# Nanobody variants against a papain-like peptidase

The target is a bacterial peptidase C1A papain C-terminal domain-containing protein.

Target sequence: MKYKKNFGWVPDIPDRRDFLYSAIRPVVKLPDKTDLREWCSEVEQQGRLGSCTAQALAGNIEFLDKRVDAVYVDVSRLFIYYNERALEGTVDYDSGASLRDGIKTLKKDGTCHEENWPYVISRFDKKPPARCYTEARLHRIESYHRLNTLSEMLTCLTEGYPFVFGFAVYESFESESVKRTGVVHMPKEKERVIGGHAVMAIGYDRQKKRFLVRNSWGRQWGMDGYFTMPFEYLETLAADFWTIRR

Starting nanobody, numbered sequentially along the chain: QVQLVETGGGLVQTGGSLRLSCKASGRTSGILGMGWFRQAPGKERDFVAKIRTYFGSTTYADSVKGRFTISRDNASNMVYLLMNNLKPEDTAVYYCAAARFPSRRGRDPDDYDYWGQGTQVTVSS

All structures and outcomes here are computed predictions, with no laboratory measurement behind them.

## D111N and D113F

Problem: What do the CDR3 swaps D111N and D113F do to predicted binding?

Solution: They weaken it greatly, leaving no reliable pose. In the parent sequence, D111 forms a salt bridge with target R192, and D113 hydrogen-bonds to and rests against target Y3. Both carboxylates go at once, so neither swap can be blamed alone.

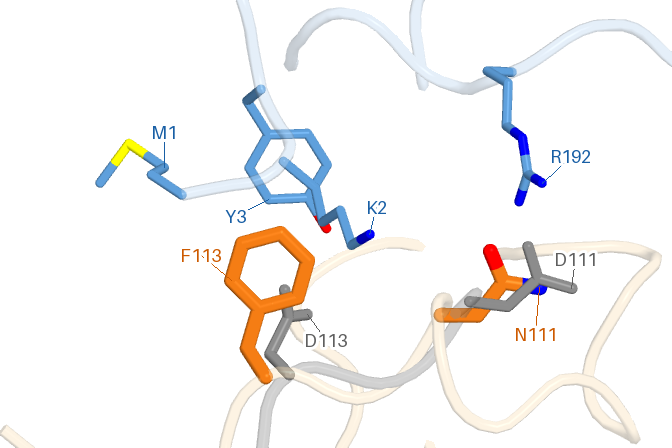
D111N and D113F near target K2, Y3 and R192, with old side chains gray, new ones orange and target residues blue. Only one of the repeated predictions is pictured each time, with dashes for its possible hydrogen bonds; the text follows the consensus of the predictions, so the two can differ.

## D108Y

Problem: Would you keep the CDR3 variant D108Y or drop it?

Solution: Either way; predicted binding hardly shifts, so the parent sequence stays. D108 only grazes target R192, and the tyrosine only grazes target E189, suggesting a peripheral position. Two lost contacts, binder Y54 with target R146 and binder R105 with the target's E189 backbone, cost little.

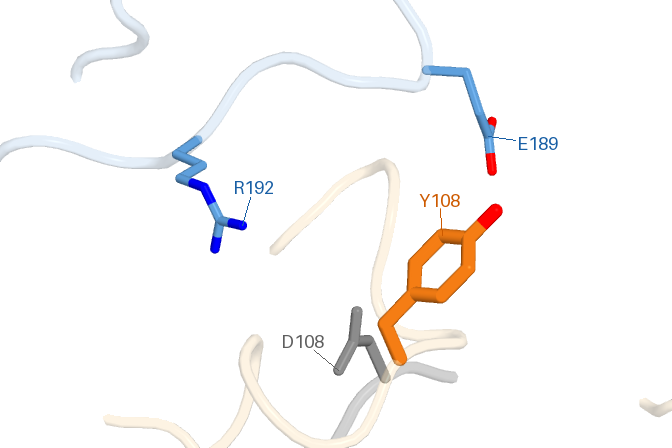
D108Y with target E189 and R192.

## G30D and F55I

Problem: Are G30D in CDR1 and F55I in CDR2 expected to enhance or reduce affinity?

Solution: They are expected to reduce it sharply. G30 makes a backbone hydrogen bond with target P11, while F55 lies against target E235 and F241. Constraining the glycine or losing the aromatic ring could each matter, but the variant has no trustworthy pose and does not separate them.

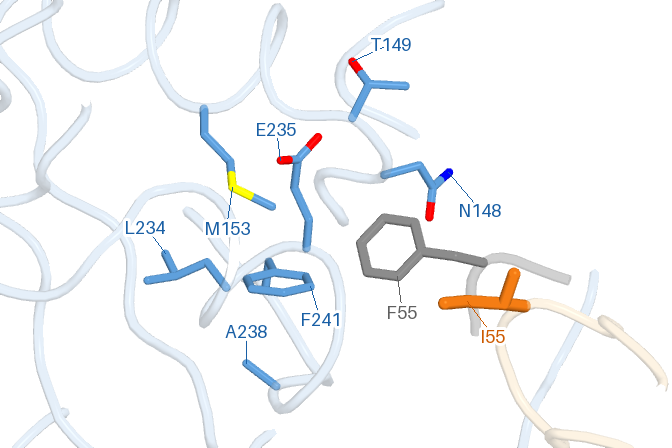
F55I with target M153, L234, E235 and F241.

## F101V

Problem: What happens to binding if we go with F101V in CDR3?

Solution: Predicted binding gets much weaker, and no convincing complex forms. F101 nestles among target Y3, W9, P11, V193, G195 and G196. Valine is also hydrophobic, but probably too short to span this largely nonpolar pocket.

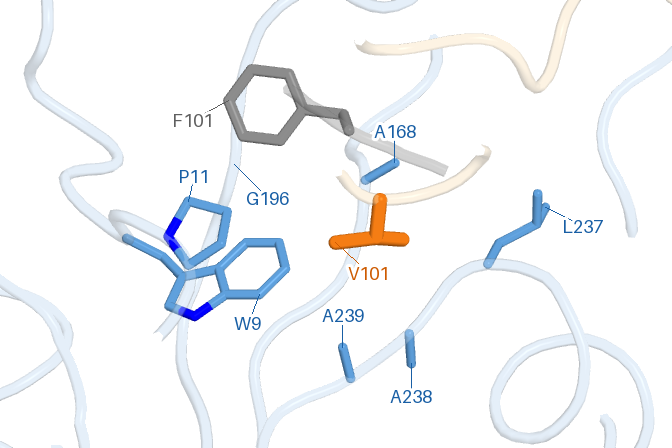
F101V with target W9, P11, A168 and G196.

## Y54M and F101W

Problem: What do Y54M in CDR2 and F101W in CDR3 do to modelled binding?

Solution: They weaken it severely, and the pose becomes uncertain. Y54 contacts target P14, R146, A239, D240 and F241, and hydrogen-bonds to the target backbone at L147 and F241. Methionine lacks its ring and hydroxyl, while tryptophan may crowd the pocket around binder position 101. Either swap could be responsible.

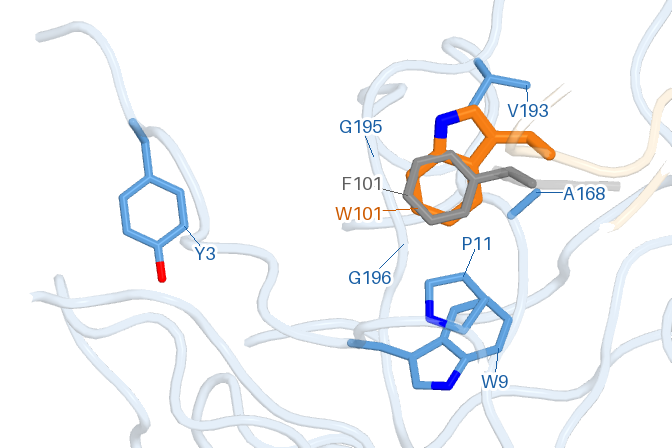
F101W with target Y3, W9, P11 and V193.

## G30V and R104Y

Problem: Would you keep or drop the variant with G30V in CDR1 and R104Y in CDR3?

Solution: Keep it; predicted binding improves, and this becomes the parent sequence. V30 merely brushes target V10 and P11, giving up glycine's hydrogen bond, but binder S29 gains a backbone bond with target I13.

Y104 retains arginine's backbone bond to target Y170 and its packing against target M186 and L237. It also lies against target P187, whose backbone the arginine hydrogen-bonded. A ring plausibly suits this nonpolar patch. Binder R105 loses its bond to target E189 but also its like-charge encounter with target R192. The credit belongs to the pair.

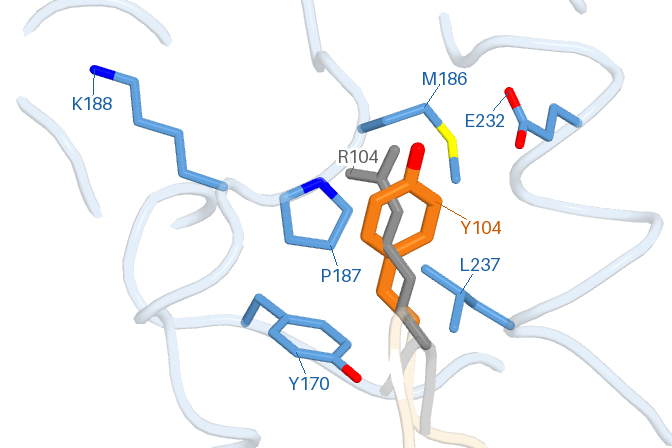
R104Y with target Y170, M186, P187 and L237.

## Y54Q

Problem: Is Y54Q in CDR2 expected to enhance or reduce affinity?

Solution: It is expected to do neither, and Y54 stays. Of tyrosine's many contacts, glutamine keeps only target P14. Binder F55 also loses target E235, while binder R52 gains a hydrogen bond to the target's A238 backbone. That bond may compensate, but the contacts do not fully explain the tolerance.

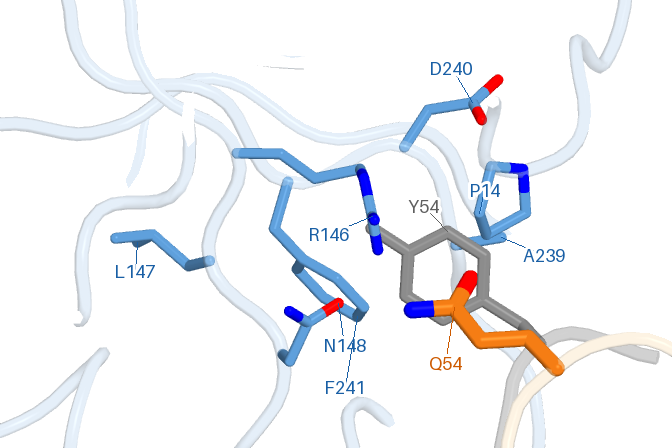
Y54Q with target P14, R146, L147 and F241.

## R100I

Problem: What happens to binding if we go with R100I in CDR3?

Solution: It improves in the prediction, and I100 joins the parent sequence. Arginine scarcely reaches target Y3 and P11, whereas isoleucine sits against P11. A compact hydrophobic side chain likely suits the proline ring, outweighing binder Y54's lost hydrogen bond to target L147.

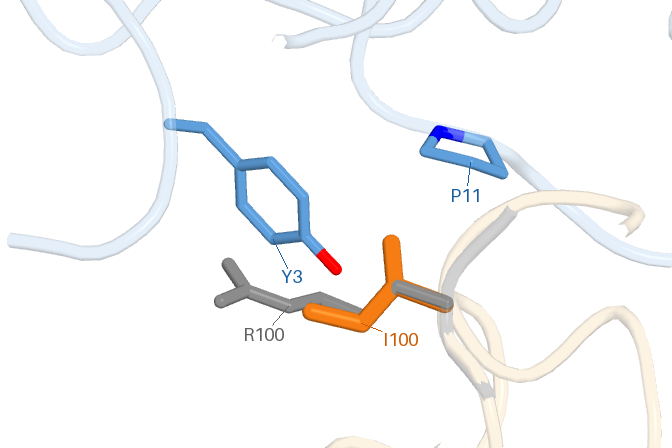
R100I with target Y3 and P11.

## P102L

Problem: What does P102L in CDR3 do to predicted binding?

Solution: It weakens it, so proline stays. P102 fits against target A168 and L237, while leucine only skims target Y170 and L237. Proline probably supplies both a close fit and loop rigidity. A new hydrogen bond from binder Y104 to target E232 does not make up the loss.

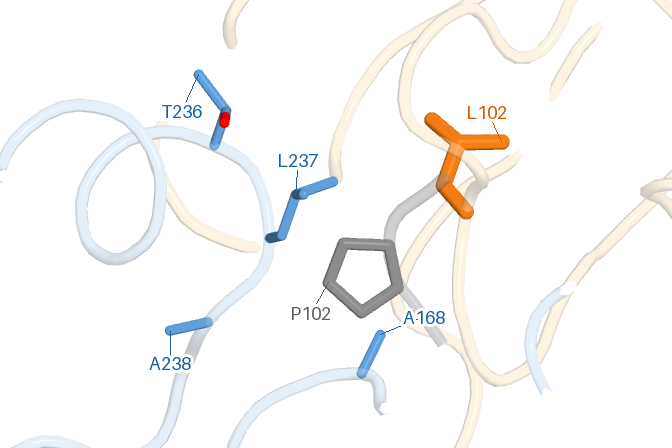
P102L with target A168, L237 and A238.

## F101N

Problem: Would you keep the CDR3 variant F101N or drop it?

Solution: Drop it; predicted binding suffers. The nanobody takes a different pose, with N101 hydrogen-bonding through its backbone to target R192 and to the backbone of target V193. These bonds appear a poor trade for an aromatic ring filling the pocket beside target W9.

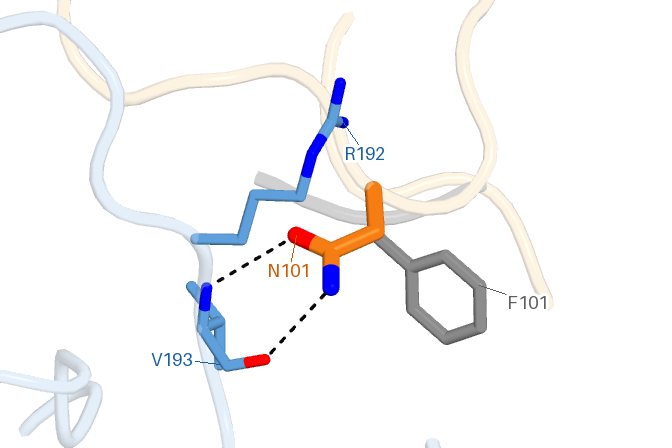
F101N with target R192 and V193, the old binder laid onto the new pose.

## I100Y

Problem: Is I100Y in CDR3 expected to enhance or reduce affinity?

Solution: It is expected to reduce it, so I100 remains. Tyrosine loses the close packing against target P11 and, like the original arginine, only grazes it and target Y3. Binder Y54 regains target R146, to no net benefit. Compact shape seems to matter more here than size.

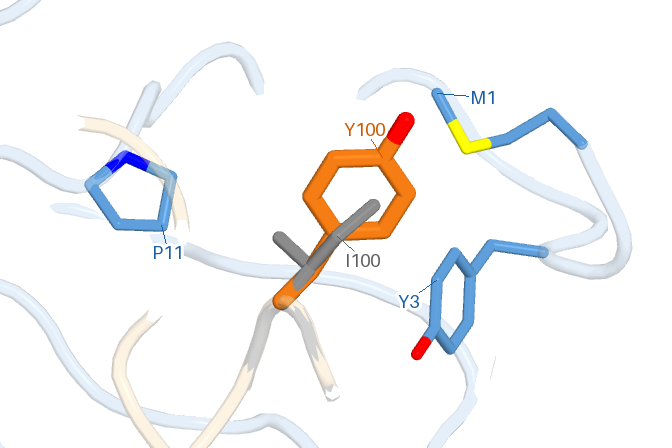
I100Y with target M1, Y3 and P11.

## S103E

Problem: What happens to binding if we go with S103E in CDR3?

Solution: Predicted binding gets weaker, and serine stays. S103 makes only slight contact with target Y170 and L237. Glutamate gains a hydrogen bond to Y170, while binder D110 loses a salt bridge with target R192. Placing a charge beside this rather nonpolar surface may cost more than the new bond returns.

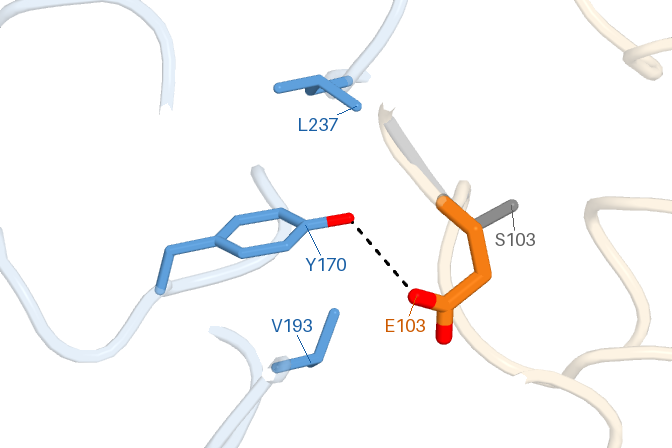
S103E with target Y170, V193 and L237.

## F101P

Problem: What does F101P in CDR3 do to modelled binding?

Solution: It weakens it drastically, with no dependable pose. Proline cannot reproduce phenylalanine's reach across the pocket lined by target Y3, W9 and V193, and may distort the loop next to binder P102. Together with valine and asparagine, it points to a need for the ring.

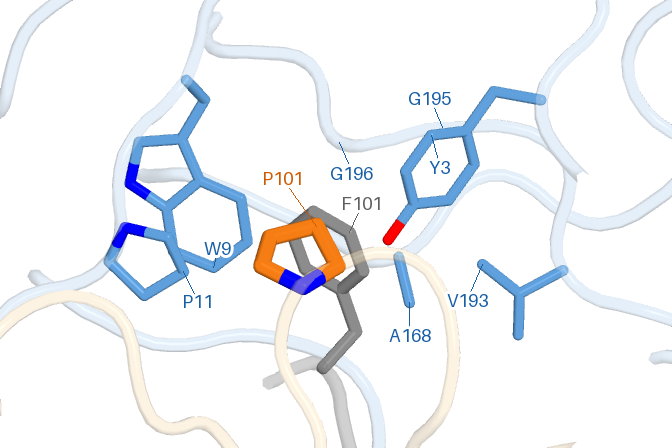
F101P with target Y3, W9, P11 and V193.

## T53Y and D111Y

Problem: Would you keep or drop the variant with T53Y in CDR2 and D111Y in CDR3?

Solution: Drop it; binding is predicted to suffer. Y53 meets the same target residues as threonine, I13 and P14. D111, which by now only brushes target K2, gives way to a tyrosine that hydrogen-bonds to the target's E191 backbone. Binder Y54 loses target D240. These modest changes do not clearly explain the decline or identify which swap causes it.

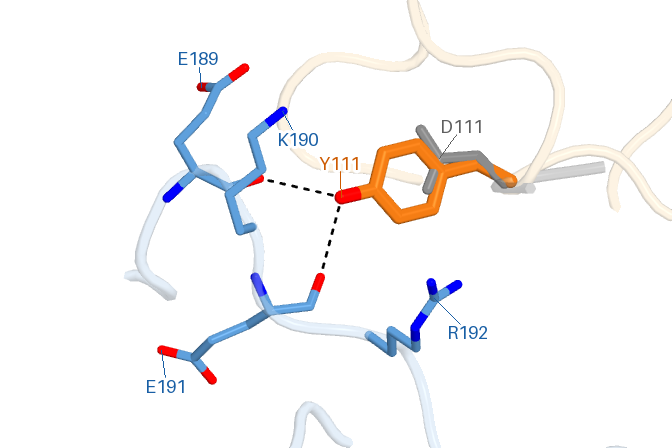
D111Y with target E189, E191 and R192.

## Y112L

Problem: Is Y112L in CDR3 expected to enhance or reduce affinity?

Solution: It is expected to reduce it greatly, so Y112 stays. Both residues make only glancing contact with target K2, which leaves the result unexplained. The tyrosine might instead support the shape of CDR3.

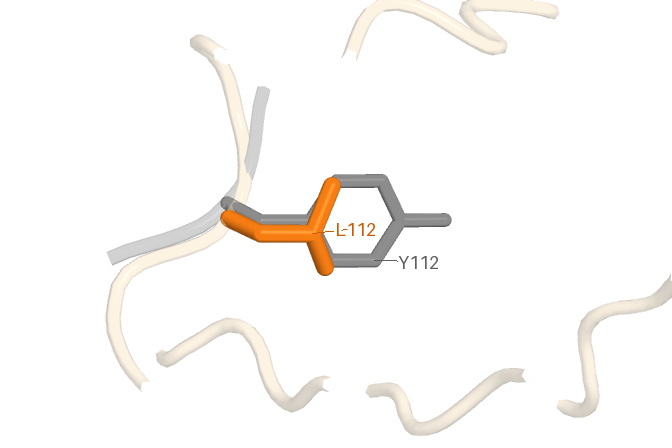
Y112L, with no target residue close enough to draw.

## R105Y

Problem: What happens to binding if we go with R105Y in CDR3?

Solution: Predicted binding improves, and the swap is kept. Arginine lies against target E189 alone, while tyrosine covers both K188 and E189, plausibly resting on their aliphatic portions. Binder Y104 gains packing and a hydrogen bond with target E232, and binder Y54 recovers its bond to target L147. Binder D110 again loses its salt bridge with target R192, so that bridge appears dispensable.

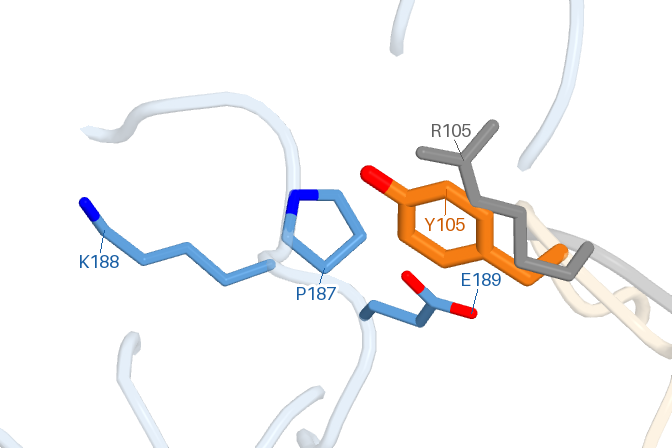
R105Y with target P187, K188 and E189.

## What the predictions favor

The best design carries G30V, R100I, R104Y and R105Y. It has a confidently modelled interface and is predicted to bind far better than the starting nanobody.

Final sequence: QVQLVETGGGLVQTGGSLRLSCKASGRTSVILGMGWFRQAPGKERDFVAKIRTYFGSTTYADSVKGRFTISRDNASNMVYLLMNNLKPEDTAVYYCAAAIFPSYYGRDPDDYDYWGQGTQVTVSS

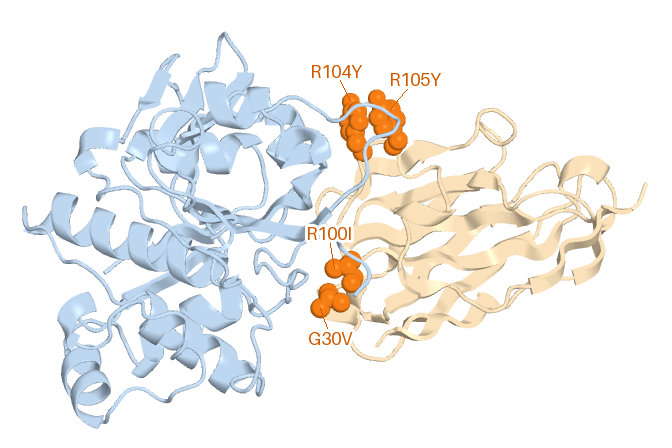
The final complex, with the target pale blue, the binder pale orange and side chains that differ from the start as orange spheres.

The predictions favor a close-fitting, mostly nonpolar CDR3. Binder position 101 wants phenylalanine in the pocket formed by target Y3, W9, P11, V193, G195 and G196. Beside it, position 100 prefers compact isoleucine against target P11, and position 102 prefers proline against target A168 and L237. Tyrosine suits position 105, along the target's K188 and E189 loop. It also fits at 104, between target M186, P187 and helical E232, although it was tested only alongside G30V.

CDR1 and CDR2 add supporting contacts, including binder L32 against target W9 and binder F55 against target F241. Binder position 54 accepts glutamine despite tyrosine's extensive contacts, and position 108 accepts tyrosine.

The predictions argue against shrinking F101, putting leucine at 102, placing tyrosine at 100 or glutamate at 103, and replacing Y112 with leucine. They also disfavor removing the binder's D111 and D113 carboxylates together. Across these variants, a new hydrogen bond does not rescue lost nonpolar packing in the CDR3 core.